# Antibody Fv edits against a Tahibacter PPC domain-containing protein

The target was a PPC domain-containing protein from Tahibacter sp.

Target sequence: YGYSAVSNLSITGSFSTTSGNALQNGVPRTGLSGATSSTQTFTLAVPAGATNLRFVTSGGTGDADMYVKFGSAPTTSSYDCRPYLSGNNETCTITTAQAGTYYVMIRGYSAYSGLSLTGSFTP

Starting Fv: VH: QVQLVQSGAEVKKPGSSVKVSCKASGGTSSSKAISWVRQAPGQGLEWMGGINPSDGSTNYAQKFQGRVTITADESTSTAYMELSSLRSEDTAVYYCARVVVDDYNTYFDVWGQGTTVTVSS VL: QSVLTQPPSVSEAPRQRVTISCSGSSSNMGKLHINWYQQLPGKAPKLLIYYNNKRPSGVSDRFSGSKSGTSASLAISGLQSEDEADYYCAAPDLLGYGLVFGGGTQLTVL

The two are predicted to dock like this:
């Protein structure tokens, strides 16, 4: 527990230019962590005509679940794809990719750390 | 008490399409997801695809991608499954079912009576 | 394409107990909840067991389900001729709204 004093420079330097959690095609987002039942959601913009659309989690410790949905954020009861494997190695393959935004929610089945998430497609 | 009532039996020629309806009545099931399952003669159950009528989202089993289209009309509490480019091996009973989804489970709690589709030349 | 394996048939005498097995891979069975469906001859399937071992209202307590490791079982006690049916286990597909069905087991009461 502790508060850090955030200087004017630190606030400016701390503002992320990632716009939160936008993924880049084929570029892993690494070092992800979360508590049991916590969620964090990422996006991937997918162009028309894309093929081989995949979302993959891997690595780290603990057990994180992945939920994928086109067009809006998933919930635990509303998703297009949700693997049921134990651990952090999960894959969703989207056989008919739609043009637009895909949402990927990572939810702790148990606390996890060091997780990598990659969304990729062939343009 | 929710019931799913399907349209009647169909006889089709190869190369044509069939559209089966599934109307929900009784209770508040109009916003629940509906899945379609087929059963060829003497064979087991095979999931084809499903729809959530509240947002229109669909998922299709890979085997049926490109040939099946599932739609819903919330104003009539009716889901539809259309199967195109019919072949003789598409002769089967087609069922709709109401889907219950939660975090770790999916099950079909109510089933339609089935619609027999016969594809013959 | 089913990842769930069931025996094609089982038989047992009236008033006896029978079990029907459903086997999956170890990689996904730990988080999956198995459902069971009864299909009487000429009828639509009916939900018999959900959440591995829960019965919907109206299903007799002669039917019970269990799951251990990569295997699930449906047990039917006090067998009656009305229990002659095909029985399917199912698990959630990774695609929303979907199930993976086992191949089905035909029960005969002799």
């Amino acid at each position: 527990y502790g508060y850090s004093a955030v200087s004017n420079l630190s606030i400016t330097g701390s503002f992320s230019t990632t716009s939160g959690n936008a993924l880049q095609n084929g570029v892993p987002r690494t070092g992800l962590s979360g508590a049991t039942s916590s969620t964090q959601t990422f996006t991937l913009a997918v162009p028309a005509g894309a093929t081989n659309l995949r979302f993959v989690t891997s690595g780290g410790t603990g057990d994180a679940d992945m939920y994928v949905k086109f067009g809006s954020a998933p919930t635990t009861s509303s998703y297009d794809c949700r693997p049921y494997l134990s651990g952090n190695n999960e894959t969703c393959t989207i056989t008919t990719a739609q043009a637009g935004t895909y949402y990927v929610m990572i939810r702790g089945y148990s606390a996890y750390s060091g997780l990598s998430l990659t969304g990729s497609f062939t343009p | 008490q929710v019931q799913l009532v399907q349209s009647g039996a169909e006889v089709k020629k190869p190369g044509s399409s069939v559209k089966v309806s599934c109307k929900a009545s009784g209770g508040t099931s109009s916003s629940k997801a509906i899945s379609w399952v087929r059963q060829a003669p003497g064979q087991g159950l095979e999931w084809m695809g499903g729809i959530n009528p509240s947002d229109g989202s669909t998922n299709y089993a890979q085997k049926f991608q490109g040939r099946v289209t599932i739609t819903a009309d919330e104003s009539t509490s009716t889901a539809y499954m259309e199967l195109s480019s019919l072949r003789s091996e598409d002769t089967a009973v087609y069922y709709c079912a109401r889907v219950v989804v939660d975090d770790y489970n999916t099950y079909f709690d109510v089933w339609g009576q089935g619609t027999t589709v016969t594809v013959s030349s | 394409q089913s990842v769930l394996t069931q025996p094609p048939s089982v038989s047992e005498a009236p008033r006896q107990r029978v079990t029907i097995s459903c086997s999956g891979s170890s990689s996904n069975m730990g988080k999956l909840h198995i459902n069971w469906y009864q299909q009487l001859p000429g009828k639509a399937p009916k939900l018999l067991i959900y959440y591995n071992n829960k019965r919907p209202s109206g299903v007799s307590d002669r039917f019970s389900g269990s799951k251990s490791g990569t295997s699930a079982s449906l047990a039917i006690s006090g067998l009656q001729s009305e229990d002659e049916a095909d029985y399917y286990c199912a698990a959630p597909d990774l695609l929303g709204y979907g199930l993976v069905f086992g191949g089905g087991t035909q029960l005969t009461v002799l």

No measurement contributed to what follows; every structure and effect was predicted.

## The CDR3 loops and their neighbours

The first variant changed heavy-chain (HC) valine 101 to isoleucine, light-chain (LC) aspartate 93 to glycine and LC leucine 94 to serine, numbered sequentially along each chain. HC Val101 in CDR-H3 rested on target Ser77 and Tyr79. In CDR-L3, LC Asp93 grazed target Tyr84, and LC Leu94 shared a backbone hydrogen bond with target Arg82.

In the prediction, this looked like a step backward from the starting design, which remained the reference (the best design so far). The edited positions kept their contacts, but HC Tyr104 lost its hydrogen bond to target Arg107, a possible indirect cost.

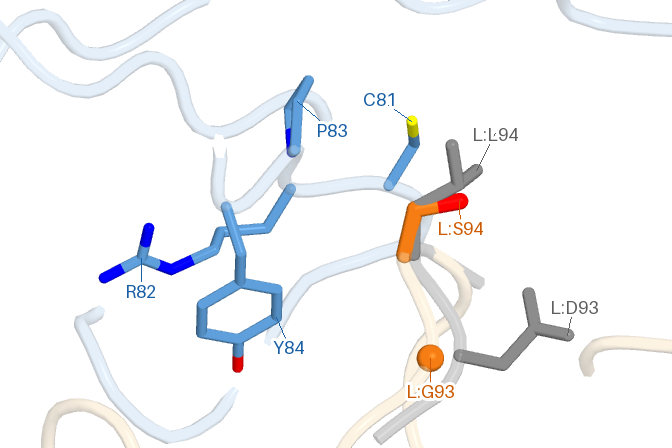
LC leucine 94 to serine and aspartate 93 to glycine near target Arg82 and Tyr84, with old side chains gray, new ones orange and target residues blue. Only one of the repeated predictions is pictured each time, with dashes for its possible hydrogen bonds; some don't hold up in repeat predictions, and the text doesn't count them.

The next variant changed HC aspartate 102 to lysine and HC aspartate 103 to leucine in CDR-H3. HC Asp102 brushed target Thr76 and Ser77, while HC Asp103 lay against target Thr76 and formed a salt bridge with target Arg107.

Predicted binding was far worse than that of the reference. The Fv could not be placed reliably, so its new contacts were unknown. Making the loop more positive beside an arginine was a plausible cause.

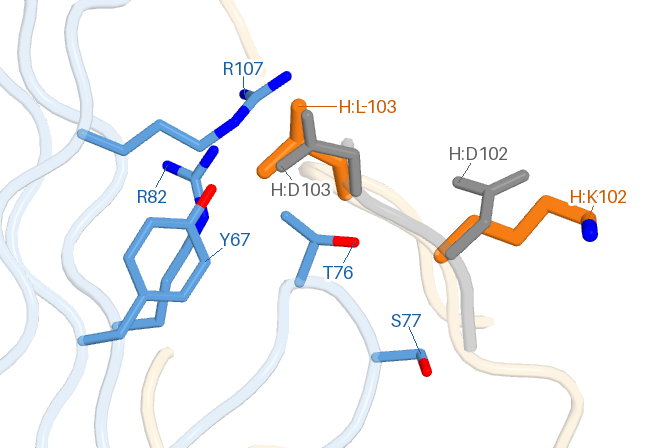
HC aspartate 102 to lysine and aspartate 103 to leucine, overlaid on the reference pose near target Thr76, Ser77 and Arg107.

In CDR-L3, LC proline 92 to phenylalanine was paired with LC glycine 96 to tyrosine. The proline lay against target Tyr84, and the glycine's backbone bonded to that of target Asp80.

The complex was predicted to form far less readily, and no dependable arrangement emerged. Large rings may have crowded the site or reshaped the loop, since proline and glycine both have unusual backbone preferences.

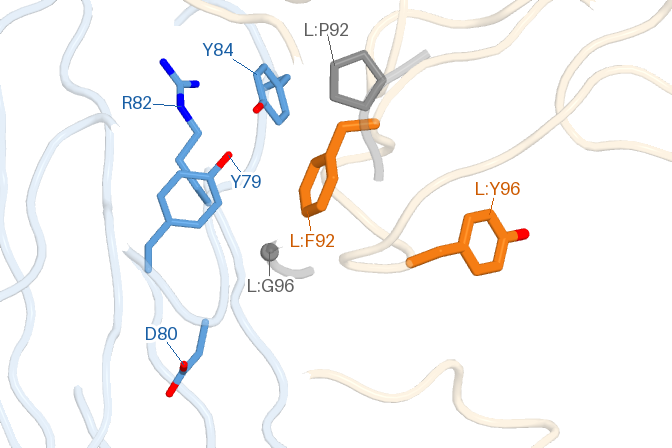
LC proline 92 to phenylalanine and glycine 96 to tyrosine, overlaid on the reference pose near target Asp80 and Tyr84.

HC aspartate 103 to histidine was tested alone, at the position that met target Thr76 and Arg107.

The computed effect on binding was unfavorable. HC His103 hydrogen-bonded to target Arg107 and, through its backbone, to target Arg82. A mostly neutral histidine apparently could not replace a negative charge beside these arginines.

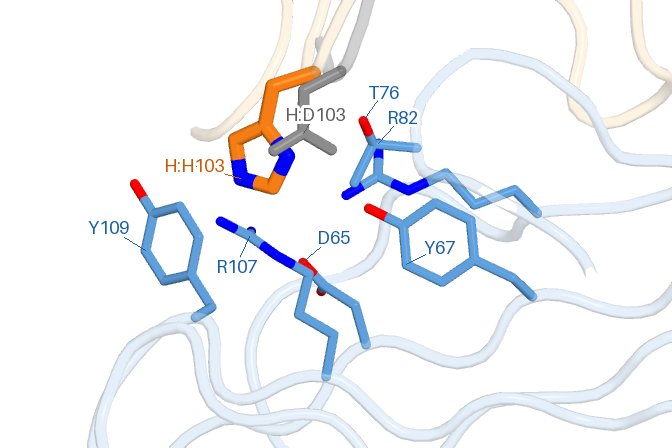
HC aspartate 103 to histidine near target Thr76, Arg82 and Arg107.

Another variant combined HC aspartate 55 to histidine, HC aspartate 103 to leucine and LC serine 27 to aspartate. HC Asp55 in CDR-H2 formed a salt bridge with target Lys69, as HC Asp103 did with target Arg107. LC Ser27 in CDR-L1 skimmed target Leu85 and Ser86.

As modelled, this looked like a large step backward. HC His55 and HC Leu103 still lay against their basic partners, but without charge pairing. That loss probably outweighed new hydrogen bonds from HC Ser57 and HC Asn59 to target Asp80.

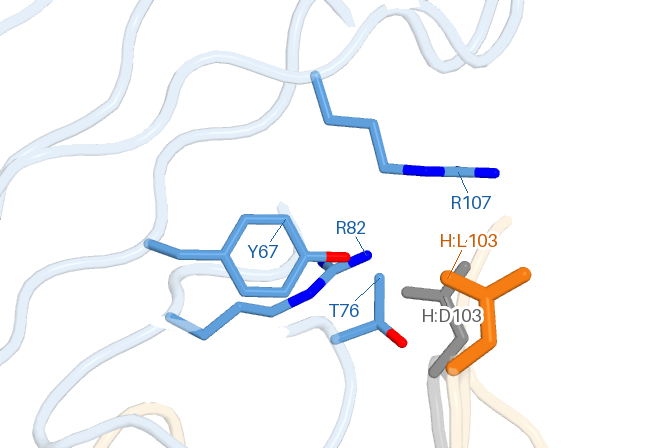
HC aspartate 103 to leucine near target Thr76 and Arg107.

## The surface from target Asp80 to Ser86

LC leucine 32 to tryptophan altered a CDR-L1 side chain that rested on target Tyr84.

Predicted binding was better than that of the reference, and this variant took its place. LC Trp32 met the same tyrosine and gained no new partner. Its broad indole probably covered the aromatic ring more fully than leucine had.

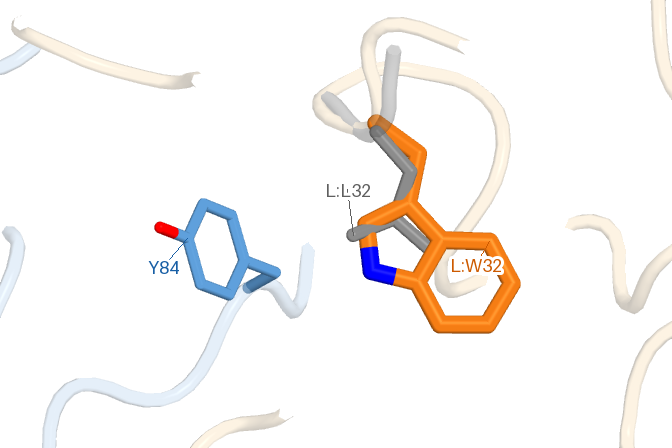
LC leucine 32 to tryptophan beside target Tyr84.

On that background came HC aspartate 55 to glutamine, LC lysine 31 to isoleucine and LC proline 92 to tryptophan. HC Asp55 paired with target Lys69, and LC Pro92 touched target Tyr84. LC Lys31 in CDR-L1 formed salt bridges with target Asp63 and Asp65, bonded to the backbone of target Leu85 and lay against neighbours including target Tyr109.

The complex was expected to form far less readily, and its geometry was uncertain. Removing the lysine from its acidic partners was a likely contributor, although the edits could not be separated.

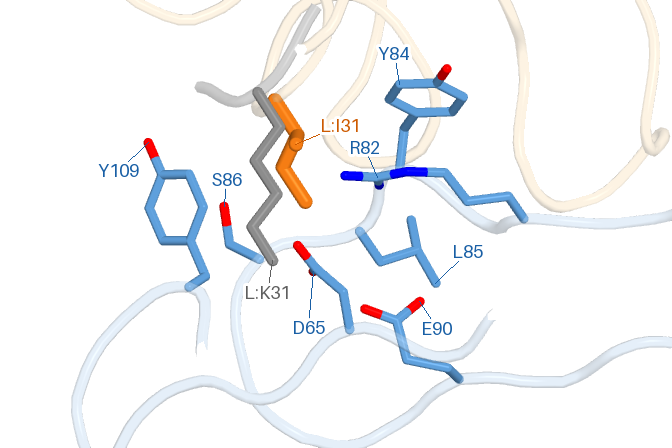
LC lysine 31 to isoleucine, overlaid on the reference pose near target Asp65, Leu85 and Glu90.

LC leucine 95 to glutamine changed a CDR-L3 residue in only glancing contact with target Tyr79 and Asp80.

The predicted effect on binding was strongly unfavorable. LC Gln95 grazed target Asp80 and Cys81, and HC Tyr104 gained contact with target Asp65. A backbone hydrogen bond present in the reference, between LC Ser27 and target Ser86, disappeared. These shifts did not readily explain so large a loss.

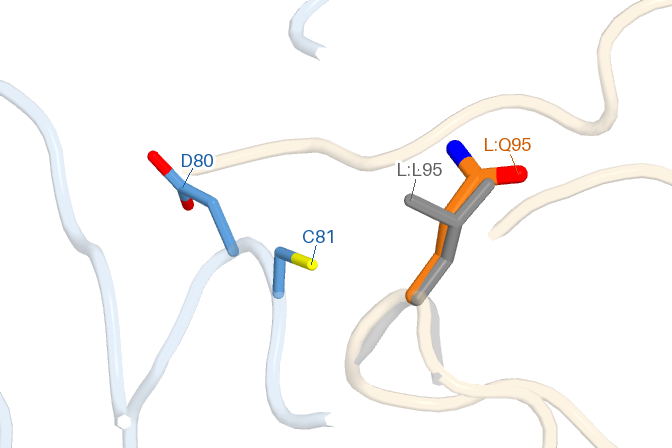
LC leucine 95 to glutamine near target Asp80 and Cys81.

## Around CDR-H2 and CDR-H3

HC tyrosine 104 to arginine was combined with LC serine 27 to glutamine and LC leucine 95 to phenylalanine. HC Tyr104 in CDR-H3 lay against target Arg82 and Tyr109 and hydrogen-bonded to target Arg107. LC Ser27 bonded to the backbone of target Ser86, and LC Leu95 skimmed target Tyr79 and Asp80.

The modelled variant looked like a major setback. HC Arg104 formed salt bridges with target Asp63 and Asp65 but sat close to the positive target Arg82, while LC Gln27 made no lasting contact. Repulsion, the lost backbone bond or the replacement of LC Leu95 could each have contributed.

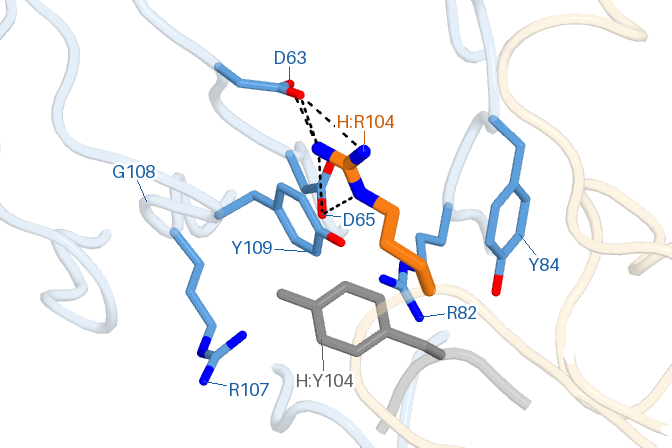
HC tyrosine 104 to arginine near target Asp63, Asp65, Arg82 and Tyr109.

HC serine 57 to glycine removed a CDR-H2 side chain that lightly touched target Lys69 and Asp80.

Predicted binding was on par with that of the reference, and the edit was not kept. HC Gly57 had no persistent partner, suggesting that the serine had contributed little.

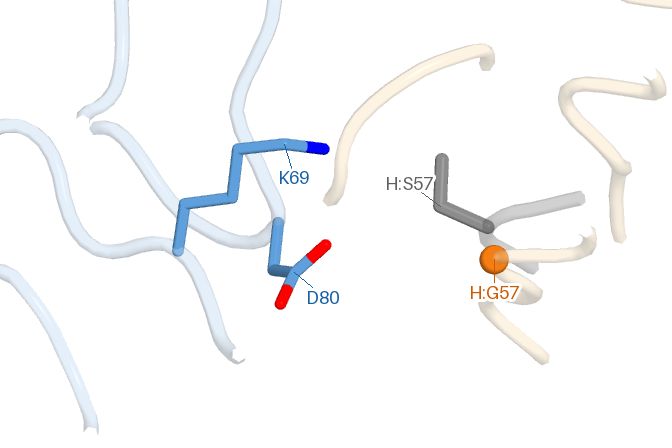
HC serine 57 to glycine near target Lys69 and Asp80.

The same edit was then joined by HC tyrosine 104 to glutamate and HC threonine 106 to arginine. HC Tyr104 engaged target Arg82, Arg107 and Tyr109, whereas HC Thr106 only brushed target Tyr79 and Tyr84.

The complex was predicted to form less readily. HC Glu104 merely grazed target Arg82 and Tyr84. HC Arg106 hydrogen-bonded to target Tyr79, but HC Val101 no longer rested on that ring. Lost packing was a plausible cause.

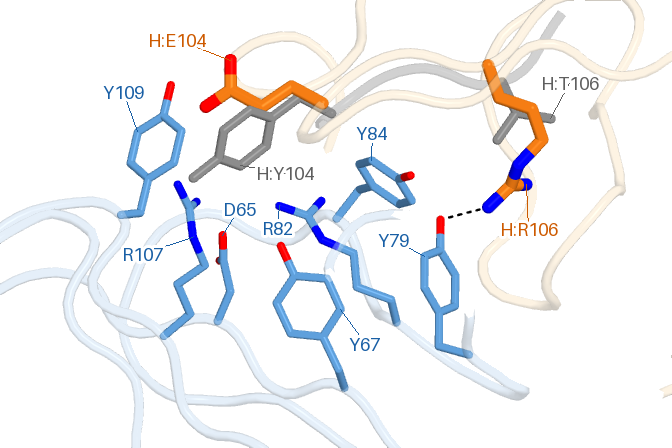
HC tyrosine 104 to glutamate and threonine 106 to arginine near target Tyr79, Arg82 and Tyr109.

HC aspartate 55 to phenylalanine replaced the salt-bridge partner of target Lys69.

Its computed effect on binding was unfavorable. The ring made only marginal contact with target Lys69 and Ser78. New hydrogen bonds elsewhere, to target Asp80 and Asp65, apparently did not make up for exchanging a charge pair for a poorly seated hydrophobic group.

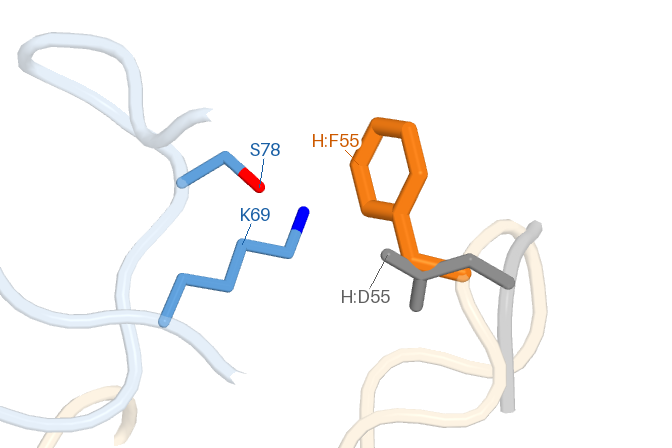
HC aspartate 55 to phenylalanine near target Lys69 and Ser78.

## Across the LC and HC loops

A further variant changed LC serine 27 to alanine, LC asparagine 28 to tryptophan and LC tyrosine 97 to phenylalanine. LC Ser27 bonded to the backbone of target Ser86. LC Asn28 skimmed target Tyr84 and Leu85, and LC Tyr97 in CDR-L3 brushed target Lys69 and Tyr79.

The prediction looked like a step backward. The backbone bond was lost, LC Trp28 only grazed target Leu85, and LC Phe97 had no stable contact. The added bulk may have shifted CDR-L1 without finding a surface to cover.

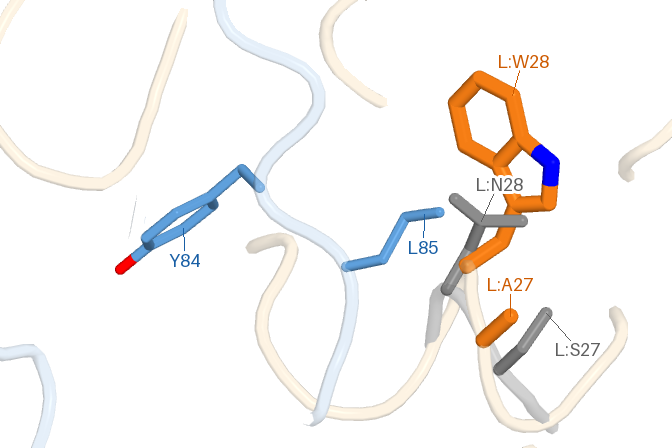
LC serine 27 to alanine and asparagine 28 to tryptophan near target Tyr84 and Leu85.

Next came HC asparagine 52 to aspartate, LC tryptophan 32 to leucine and LC leucine 95 to isoleucine. HC Asn52 in CDR-H2 just reached target Ser78, LC Trp32 rested on target Tyr84, and LC Leu95 skimmed target Tyr79 and Asp80.

Predicted binding was about level with that of the reference, which was retained. LC Leu32 still met target Tyr84, HC Tyr104 gained a hydrogen bond to target Asp65, and LC Ser27 lost its backbone bond. The other edits may have offset the tryptophan's removal, but the contacts did not establish how.

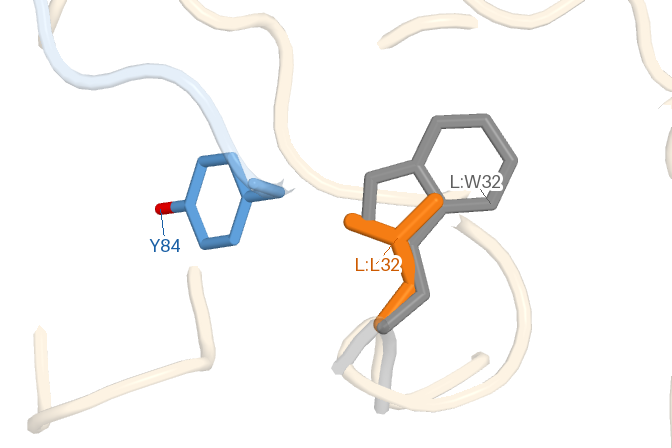
LC tryptophan 32 to leucine beside target Tyr84.

HC aspartate 103 to leucine was then tested alone, replacing the residue that touched target Thr76 and paired with target Arg107.

The complex was expected to form far less readily. HC Leu103 lay against both residues and made a backbone hydrogen bond to target Arg82, while LC Ser27 and LC Lys31 lost contacts with target Ser86 and Tyr84, respectively. As with histidine, the result suggested that contact without negative charge was insufficient here.

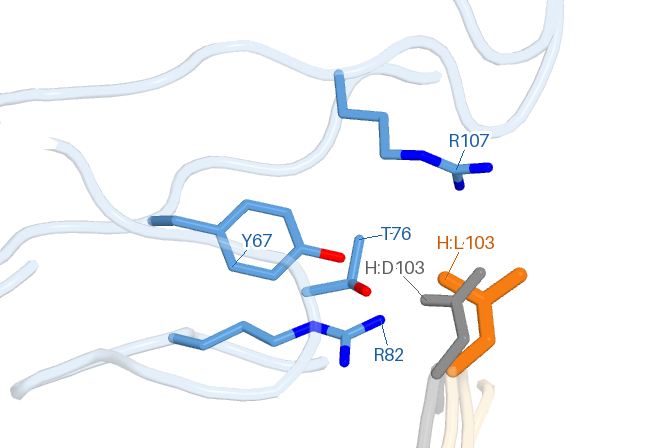
HC aspartate 103 to leucine near target Thr76, Arg82 and Arg107.

LC glycine 30 to arginine was paired with LC leucine 94 to asparagine. LC Gly30 in CDR-L1 grazed target Ser86 and Tyr109, and LC Leu94 bonded backbone to backbone with target Arg82.

The predicted effect on binding was favorable, and both edits entered the reference. LC Arg30 hydrogen-bonded to target Ser86. LC Asn94 kept the backbone bond, settled against target Arg82 and Pro83, and bonded to the backbone of target Tyr84. Both new side chains appeared to use available polar groups, although neither could be credited alone.

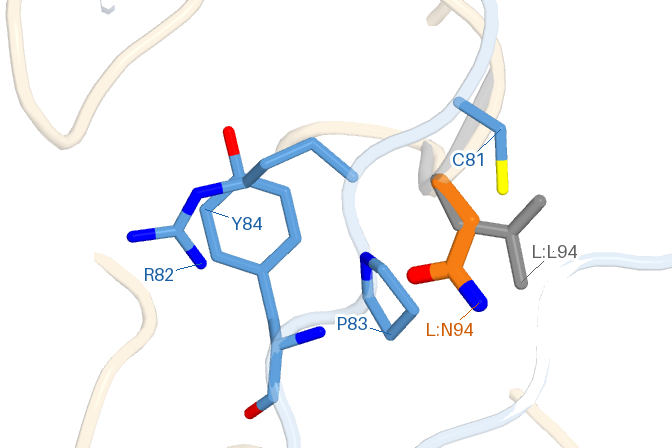
LC leucine 94 to asparagine near target Arg82, Pro83 and Tyr84.

The next variant changed HC tyrosine 104 to phenylalanine, LC histidine 33 to phenylalanine and LC glycine 96 to valine. HC Tyr104 engaged target Arg82, Arg107 and Tyr109. LC His33 in CDR-L1 had no regular target partner, and LC Gly96 bonded to the backbone of target Asp80.

As modelled, this looked like an improvement and became the reference. HC Phe104 lay against target Thr76 and Arg107, while LC Phe33 still lacked a partner. LC Val96 kept the backbone bond and added packing against target Tyr79 and Asp80. HC Asn59 and LC Asn28 gained hydrogen bonds to the target backbone. Together, these gains may have outweighed losses that included the HC Asp55 salt bridge.

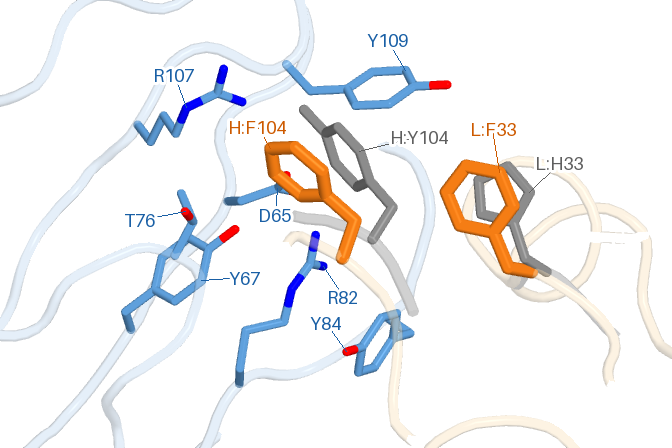
HC tyrosine 104 to phenylalanine and LC histidine 33 to phenylalanine, with target Thr76, Arg82, Tyr84 and Arg107.

## What the target wanted from a binder

This last reference was the best design overall, with predicted binding far better than the start and a confidently modelled interface. It carried HC Phe104 and LC Arg30, Trp32, Phe33, Asn94 and Val96.

Final Fv: VH: QVQLVQSGAEVKKPGSSVKVSCKASGGTSSSKAISWVRQAPGQGLEWMGGINPSDGSTNYAQKFQGRVTITADESTSTAYMELSSLRSEDTAVYYCARVVVDDFNTYFDVWGQGTTVTVSS VL: QSVLTQPPSVSEAPRQRVTISCSGSSSNMRKWFINWYQQLPGKAPKLLIYYNNKRPSGVSDRFSGSKSGTSASLAISGLQSEDEADYYCAAPDNLVYGLVFGGGTQLTVL

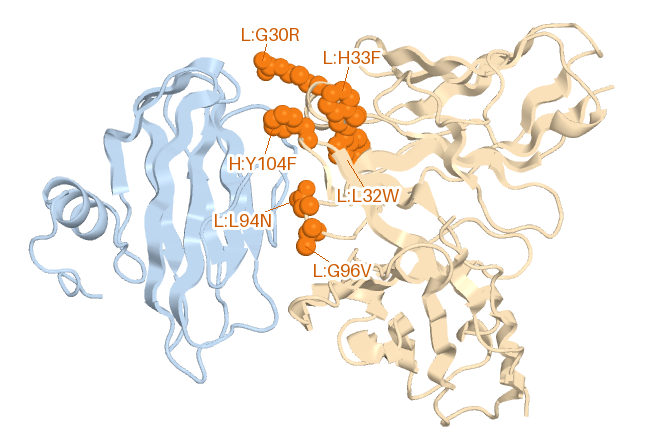
The final complex, with the target pale blue, the Fv pale orange and side chains that differ from the start as orange spheres.

On the LC, the predictions favored positive charge facing the target's acidic patch. In the final model, LC Lys31 paired with target Asp63, Asp65 and Glu90, and LC Arg30 also reached target Asp63. Against target Tyr84 they favored LC Pro92 and a broad aromatic at LC 32, the only gain isolated by a single edit. Along target Tyr79 to Tyr84, the preferred CDR-L3 kept its backbone bonds, with an amide at LC 94, an aliphatic residue at LC 95 and a small branched one at LC 96.

On the HC, the predictions favored aspartate at 103, although in the final model it hydrogen-bonded to target Thr76 instead of pairing with target Arg107. HC Val101 and an aromatic ring at HC 104 supplied packing, though both positions were varied only alongside other edits.

The predictions argued against leucine or histidine at HC 103, phenylalanine at HC 55 and glutamine at LC 95. Less directly, combined edits cautioned against charge at HC 104, large rings at LC 92 and removal of LC Lys31.